# Designing a minibinder against a PRD domain protein

The target is a PRD domain protein (TIGR03582 family) from Dielma fastidiosa.

Target sequence: MKLKYLDTILNNSDVSAEVSEEIVRCMKQVDEKLKQLKIEFSDENAEMVFTNHLVALTKRILSKEFIPDLDDSLMEGVSLQAMQLSEELVKDLFESHGCEVNKSELFLVATHIQLYLENRKDGKNNE

Starting binder sequence: SNELRKKFLAILEAFIGNPKLNELLEDISSLMYFKFMRAMRRGGDEEELEKIIEEFLKLAGKYIEEAEEEGLAEVLEEIAEALRERR

This is the structural model for those sequences.
Amino acid sequence: MKLKYLDTILNNSDVSAEVSEEIVRCMKQVDEKLKQLKIEFSDENAEMVFTNHLVALTKRILSKEFIPDLDDSLMEGVSLQAMQLSEELVKDLFESHGCEVNKSELFLVATHIQLYLENRKDGKNNE
Amino acid sequence: SNELRKKFLAILEAFIGNPKLNELLEDISSLMYFKFMRAMRRGGDEEELEKIIEEFLKLAGKYIEEAEEEGLAEVLEEIAEALRERR
């Protein structure tokens, strides 16, 4: 994740300056995890959508108001690898704010990671 | 198609750019983005992609109705009307 969309997303939010600063701190921590995991989104739309999602997730963590449990039919199509990377990416974000890791929230992060995994096949001989 | 991709992303950008819509719709936006982009990568035809766009707008309308917030339904209709004009 490049942080270039973060300013735009926060400027369109109605959060306080204090909440905005905490979100920036959280996004820098997630960005360090992305670098460690070598996850890079291939286009600007993917980066923008992912950044907006992570800001929304951080807001839900700060308010402790999470998405409803998703139906099984909605939680299809992500690999075990995508779910594992999702947890590695955001587990500390939950726990540092006194929250237990939420499976439906992990799934939503994993959808972005799954798209990354499918797109990175361009780096293999089967192009 | 490239036109349907642009239409989907325009809906998404309109939702993200409105704080109340983004707060209300971000979870379904993530799901629908995933569904649409996977369909595109897998060679989904125009009918399949249009169905996903219609499903997105329908779910957005349902969430807005259930939230009972004034003005959001009109914003959604304005977005949908603008997209119909872009065919």
């Amino acid at each position: 994740m490049k942080l270039k969309y973060l300013d735009t997303i926060l400027n369109n939010s109605d959060v306080s300056a204090e909440v905005s600063e905490e979100i920036v701190r959280c996004m820098k921590q997630v960005d360090e995890k992305l670098k460690q995991l070598k996850i890079e989104f291939s286009d600007e739309n993917a980066e923008m959508v992912f950044t907006n999602h992570l800001v929304a997730l951080t807001k839900r963590i700060l308010s402790k108001e999470f998405i409803p449990d998703l139906d099984d039919s909605l939680m299809e199509g992500v690999s075990l690898q995508a779910m594992q990377l999702s947890e590695e990416l955001v587990k500390d974000l939950f726990e540092s704010h006194g929250c237990e890791v939420n499976k439906s929230e992990l799934f939503l992060v994993a959808t972005h990671i799954q798209l990354y995994l499918e797109n990175r096949k361009d780096g293999k001989n089967n192009e | 198609s490239n036109e349907l991709r642009k239409k989907f992303l325009a809906i998404l950008e309109a939702f993200i750019g409105n704080p109340k819509l983004n707060e209300l719709l971000e979870d379904i936006s993530s799901l629908m983005y995933f569904k649409f982009m996977r369909a595109m990568r897998r060679g989904g035809d125009e009918e399949e992609l249009e169905k996903i766009i219609e499903e997105f707008l329908k779910l957005a309308g349902k969430y807005i109705e259930e939230a009972e917030e004034e003005g959001l339904a009109e914003v959604l209709e304005e977005i949908a009307e603008a997209l119909r004009e872009r065919r």

The structures and binding effects described here may be plausible, but all are computed and none is measured.

1. What happens when the starting binder takes L to M at position 9, D to P at position 27 and Y to F at position 33? Predicted binding is stronger, and this design becomes the baseline. Binder M9 and P27 keep their predecessors' partners, target N45 and I67. F33 still rests on target V49 and L115 and now reaches A46. Dropping the hydroxyl may suit this nonpolar patch, but the gain cannot be assigned to any one mutation.

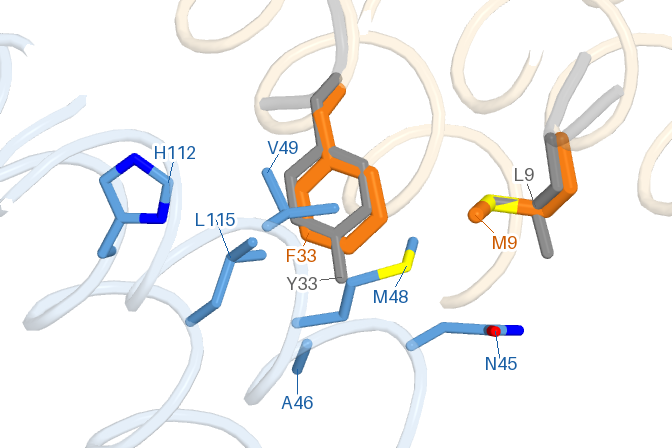
Y to F at position 33 and L to M at position 9, with old side chains gray, new ones orange and target residues, including N45, A46, V49 and L115, blue. Dashes in these pictures mark polar contacts in a single prediction; some don't hold up in repeat predictions, and the text doesn't count them.

2. How does the baseline respond to M to E at position 9, L to Q at position 12 and M to L at position 37? The design is predicted to bind worse and is dropped. The new side chains still meet target N45, V49 and L115, respectively, but binder F33 loses its hold on target A46, V49 and L115. Polar groups beside this hydrophobic patch may disturb the seating of the ring.

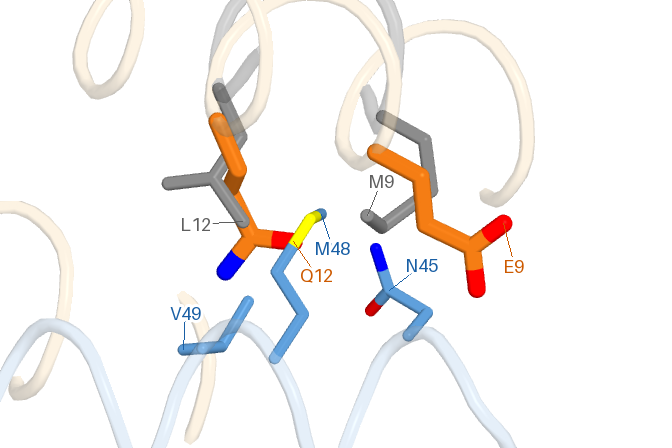
M to E at position 9 and L to Q at position 12, beside target N45, M48 and V49.

3. What follows from E to S at position 13, F to L at position 33 and F to K at position 34? Predicted binding is far weaker. Binder position 13 stays peripheral, while L33 retains only target L115. F34 lies across target G77, V78, T111, Q114 and L115, whereas K34 keeps just T111 and hydrogen-bonds to the E76 backbone. Removing both neighboring rings probably costs more nonpolar packing than that bond repays.

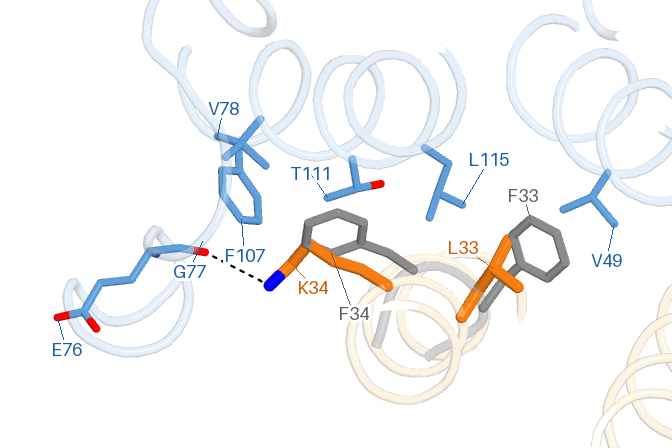
F to K at position 34 and F to L at position 33, with target V49, E76, T111 and L115.

4. How does a design fare with E to T at position 26, L to Q at position 31 and F to P at position 33? It greatly underperforms in silico. Binder T26 lacks the glutamate's salt bridge to target R60 and hydrogen bond to H53. Q31 trades target F107 for L74, P33 only grazes target L115, and binder M37 loses L115 too. Proline may also strain the helix, so several causes are plausible.

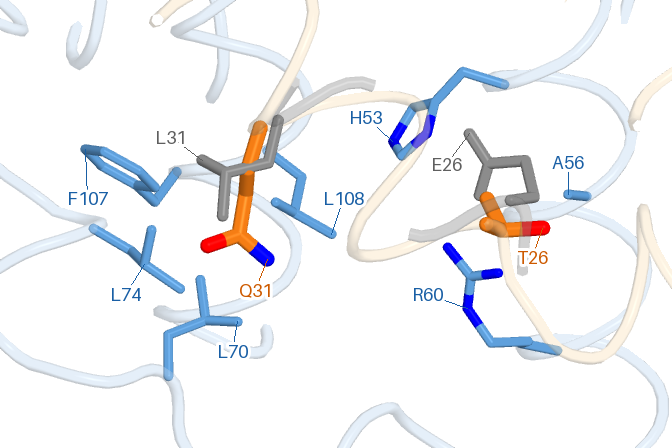
E to T at position 26 and L to Q at position 31, near target H53, R60, L74, F107 and L108.

5. What is the effect of R to Q at position 5, E to G at position 13 and F to H at position 34? The set is predicted to be neutral, and the baseline stays. Binder positions 5 and 13 have little contact to lose. H34 keeps target T111 and Q114, gives up the rest of the phenylalanine's packing, and hydrogen-bonds to the backbone of target G77 and T111. Those bonds may compensate for the smaller, more polar ring.

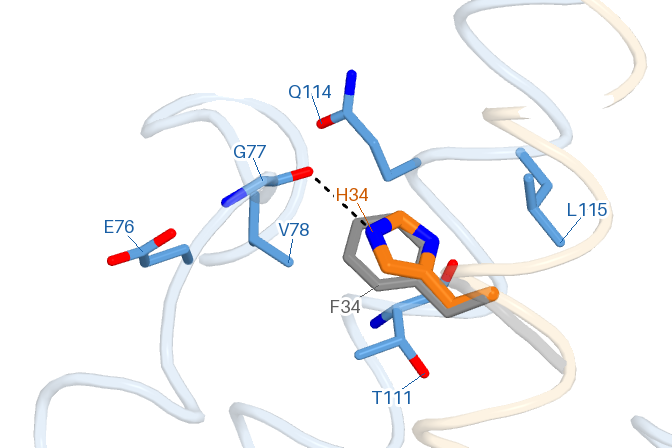
F to H at position 34, among target G77, V78, T111, Q114 and L115.

6. Where do E to D at position 13, E to Q at position 26 and P to L at position 27 lead? They lead to weaker predicted binding. Binder D13 remains marginal. Q26 still bonds to target H53, but its link to R60 is now a hydrogen bond without charge pairing. L27 adds target R60 and L108, while binder S30 loses target H112 and binder L31 loses target F107. The bulkier leucine may nudge the helix, though the lost charge could also contribute.

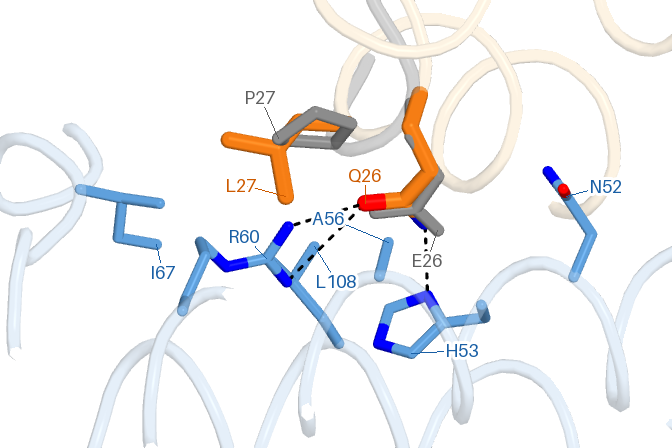
E to Q at position 26 and P to L at position 27, with target H53, R60, I67 and L108.

7. What comes of S to N at position 30, L to F at position 31 and R to L at position 38? Predicted binding is about the same, so none is kept. Binder N30 adds hydrogen bonds to target T111 and the L108 backbone. F31 loses target L108, and L38 gives up the bond to the target's G77 backbone and the salt bridge to E118, which binder R42 takes over. Gains and losses appear to cancel.

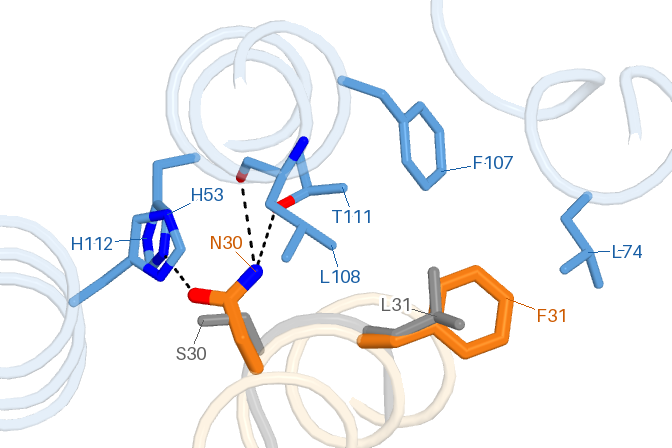
S to N at position 30 and L to F at position 31, near target H53, F107, L108, T111 and H112.

8. How do N to S at position 22, E to H at position 26 and R to Y at position 41 affect the design? Together they are predicted to be deleterious. Binder S22 loses the hydrogen bond to target N52. H26 bonds to target H53 and R60 without a salt bridge, and binder S30 loses its bonds to target H53 and H112. Y41 gains a bond to target D43 but forfeits E118 and D122. A thinner polar network is a likely cause.

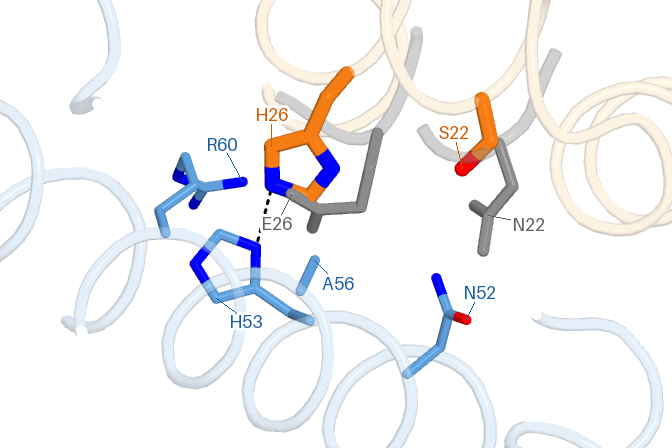
E to H at position 26 and N to S at position 22, facing target N52, H53, A56 and R60.

9. What results from R to E at position 5, L to V at position 12 and S to T at position 30? The design outperforms the baseline in silico and replaces it. Binder T30 exchanges the serine's hydrogen bonds for packing against target H53, L108 and H112, plausibly through its added methyl group. E5 bonds to target N45 despite the like charge of nearby D43. V12 leaves target V49, but binder M9 picks it up. Binder E13 and I16 gain target M48 and I9, respectively, while E26 loses its bond to target H53. Closer packing along both helices may explain the gain.

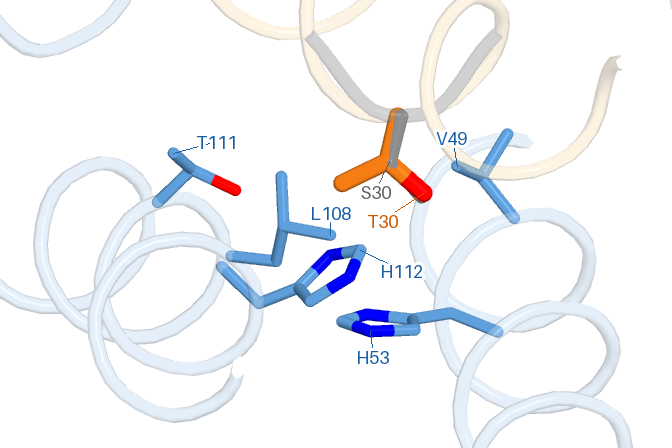
S to T at position 30, with target H53, L108, T111 and H112.

10. How does this baseline take I to Q at position 16, E to Q at position 26 and F to P at position 33? The resulting design is predicted to bind worse. Binder Q16 keeps target M48 and N52 but loses I9, and Q26 reduces the salt bridge with target R60 to a hydrogen bond. P33 abandons target N45, A46, V49 and L115 altogether. New contacts elsewhere, such as binder F56 on target L74, seem unable to replace the lost hydrophobic surface.

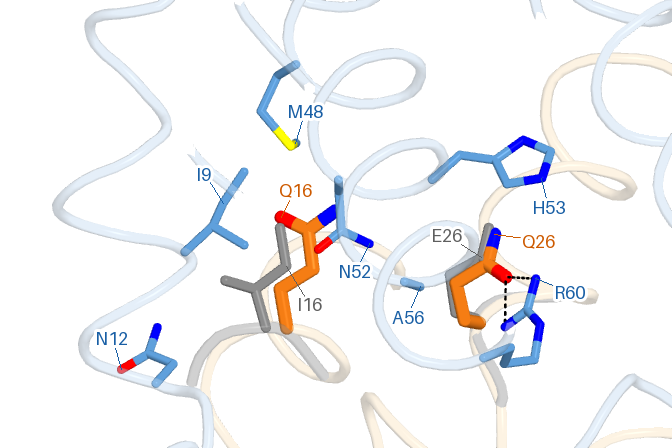
E to Q at position 26 and I to Q at position 16, beside target I9, M48, N52, H53 and R60.

11. What do P to E at position 19, L to F at position 31 and Y to L at position 63 do? They leave predicted binding essentially unchanged. Binder E19 forms a salt bridge with target K59 and bonds to the D14 backbone, but also approaches that aspartate's negative charge. F31 holds target L74 and F107 while losing L70 and L108, and L63 gives up only a faint contact. The trade appears even, and the baseline stands.

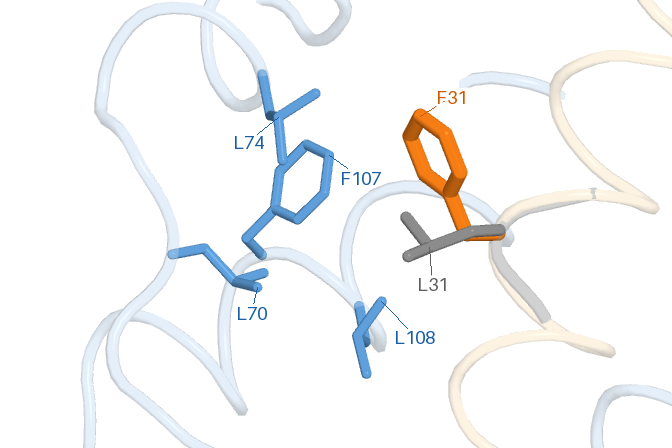
L to F at position 31, among target L70, L74, F107 and L108.

12. What happens with G to A at position 17, M to Q at position 32 and A to K at position 82? The design matches the baseline in silico and is not adopted. Binder A17 just brushes target N12, as the glycine does, and positions 32 and 82 have no lasting contact before or after. Side chains so little engaged with the target probably have little influence.

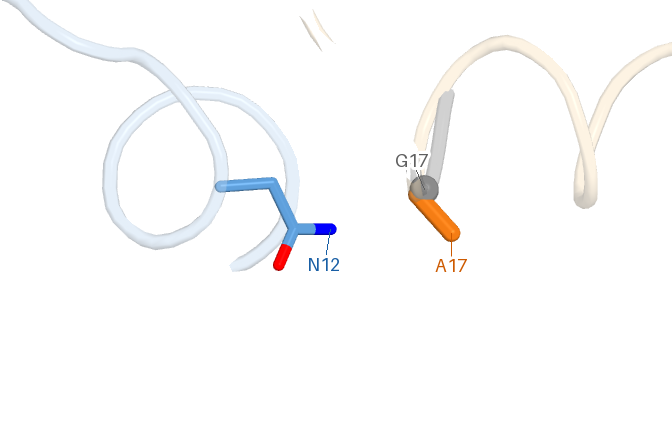
G to A at position 17, next to target N12.

13. How does a design with S to I at position 29, D to T at position 45 and E to G at position 85 compare? It is predicted to bind about as well, and the baseline stays. Binder I29 only skims target N52, and positions 45 and 85 remain off the interface. Binder M9 and I16 lose some packing, perhaps offset by binder P19 meeting target N12 and binder R42 pairing with target E118.

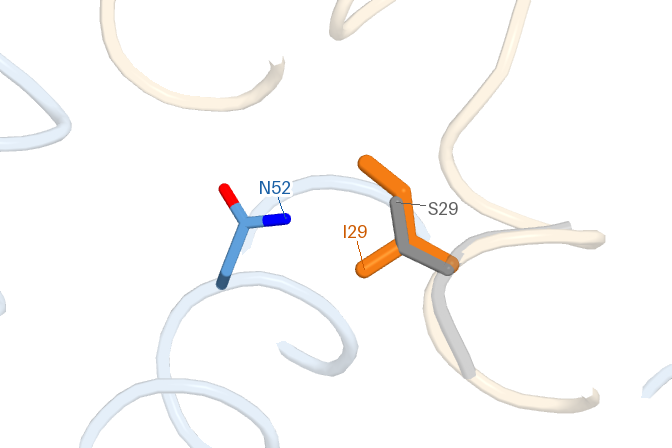
S to I at position 29, next to target N52.

14. What is the outcome of M to L at position 9, I to K at position 16 and Y to F at position 63? The design is predicted to bind far worse. Binder L9 keeps target N45 but loses M48 and V49. K16 loses target I9 and brings a charge beside M48, while F63 sheds only a marginal contact. Binder E5 and E13 also lose their grip on target N45 and M48, which suggests that the first helix loosens along its length.

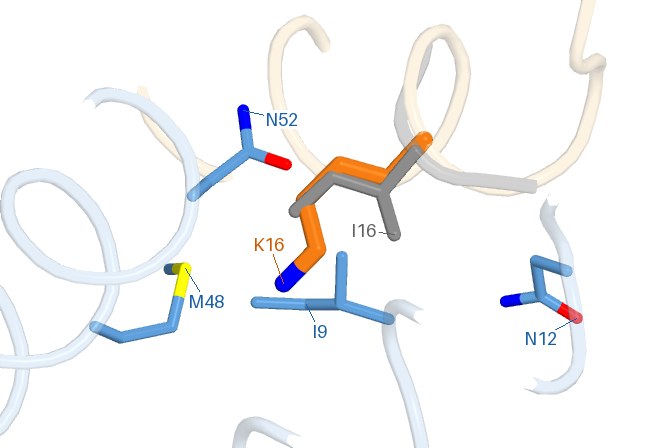
I to K at position 16, with target I9, N12, M48 and N52.

15. What follows from E to M at position 13, E to Q at position 26 and F to V at position 34? The combination is predicted to be neutral and is not kept. Binder M13 still meets target M48. Q26 hydrogen-bonds to target R60, and binder T30 gains bonds to target H53 and H112. V34 retains only target T111, so either the new bonds compensate or the ring at position 34 matters less than its broad footprint suggests.

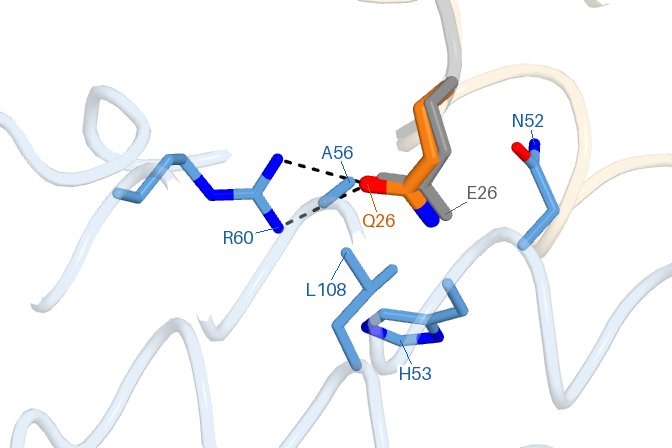
E to Q at position 26, near target N52, H53, A56, R60 and L108.

16. How does the baseline respond to E to Q at position 13, E to S at position 26 and F to M at position 33? Predicted binding becomes much weaker. Binder Q13 slips off target M48. S26 seems too short to settle on target N52, H53 and A56, and it makes no salt bridge to R60. M33 keeps only target V49, which binder M9 loses. Weakening the polar center and the hydrophobic patch together probably accounts for the large drop.

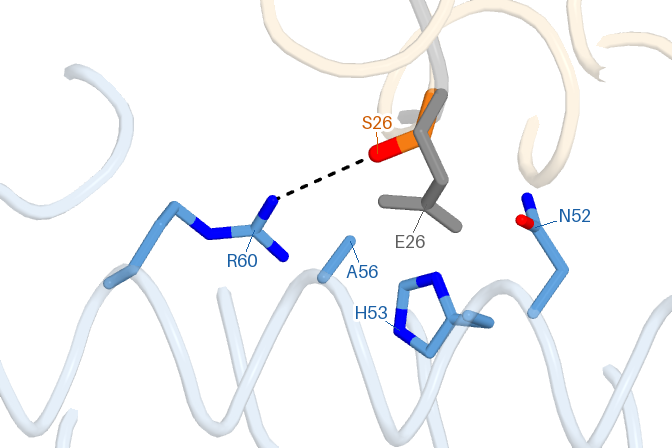
E to S at position 26, facing target N52, H53, A56 and R60.

17. What is the effect of E to N at position 13, E to Q at position 26 and L to E at position 59? Predicted binding hardly changes, and the baseline remains. Binder N13 eases away from target M48, and E59 loses a slight touch on target L74. Q26 still rests on target H53 and A56 and bonds to R60, while binder T30 gains a bond to H53. Reach and hydrogen bonding at position 26 may matter more than charge.

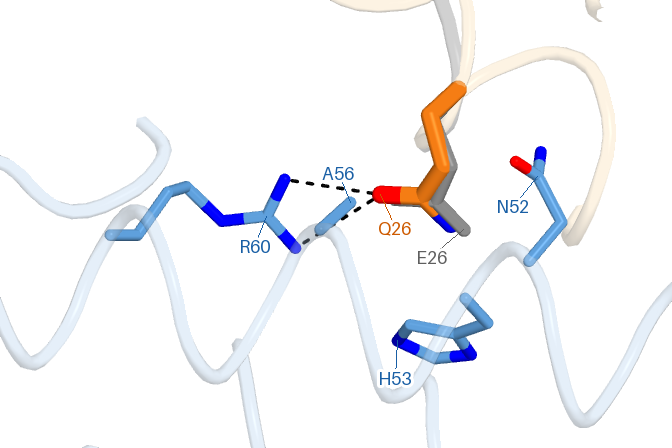
E to Q at position 26, with target N52, H53, A56 and R60.

18. What comes of N to K at position 22, E to L at position 26 and F to Y at position 33? The set is predicted to be strongly deleterious. Binder K22 loses the bond to target N52, and L26, with no polar group to offer target R60, merely grazes A56. Y33 keeps target V49 and L115 but not N45 or A46, and binder I16 and L31 also lose packing. The missing polar partners at positions 22 and 26 are a plausible cause.

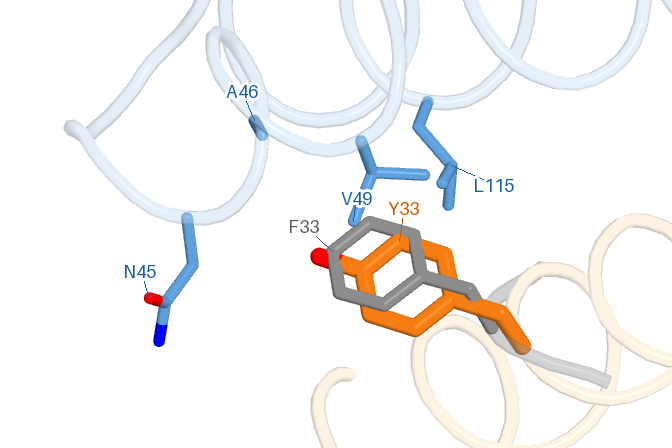
F to Y at position 33, beside target N45, A46, V49 and L115.

19. How does a design fare with P to S at position 19, F to Y at position 33 and R to T at position 38? It performs like the baseline in silico and does not replace it. Binder S19 meets target S13, while T38 loses the arginine's links to target G77 and E118. Y33 covers target A46, V49 and L115 and bonds to the A46 backbone. Tyrosine can thus fit here, which points to positions 22 and 26 as the likelier source of the drop in design 18.

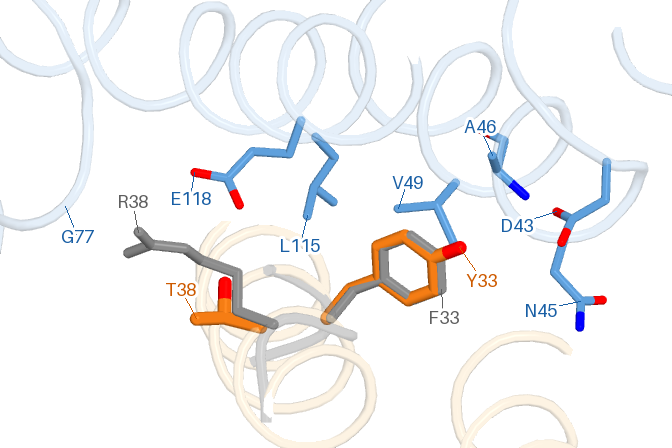
F to Y at position 33 and R to T at position 38, with target A46, V49, G77, L115 and E118.

The best design overall is design 9, which is predicted to bind better than the start. It carries R to E at position 5, L to M at position 9, L to V at position 12, D to P at position 27, S to T at position 30 and Y to F at position 33.

Final binder sequence: SNELEKKFMAIVEAFIGNPKLNELLEPISTLMFFKFMRAMRRGGDEEELEKIIEEFLKLAGKYIEEAEEEGLAEVLEEIAEALRERR

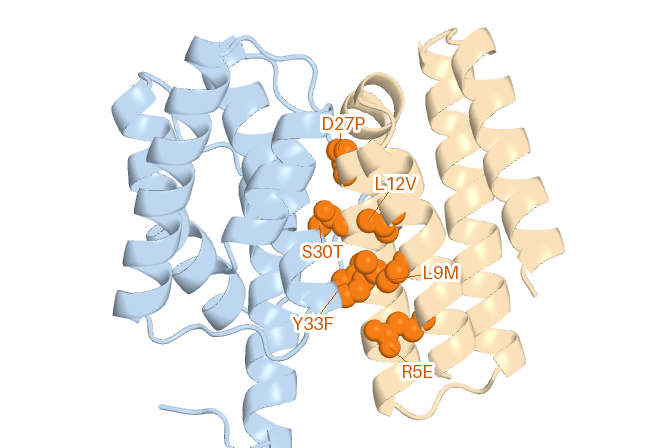
The whole final complex, with the target pale blue, the binder pale orange and the side chains that differ from the start as orange spheres.

Because the mutations come in groups, the preferences of single positions are inferences. The predictions most consistently favor an aromatic ring, F or Y, at binder position 33, over target A46, V49 and L115. They also favor a long polar side chain at position 26 that reaches target H53 and R60, with E the safest and Q sometimes tolerated. On the first helix they favor hydrophobic M9 and I16 against the target surface formed by I9, M48 and V49. Binder T30 between the target's H53 and H112, N22 bonded to target N52, and L or F at position 31 against target F107 complete the favored pattern.

Binder positions 34 and 38 accept more change than their contacts suggest, and mutations away from the interface offer little. The predictions argue against replacing the ring at position 33 with P, L or M, placing a short or nonpolar residue at position 26, and putting polar or charged side chains at positions 9 and 16.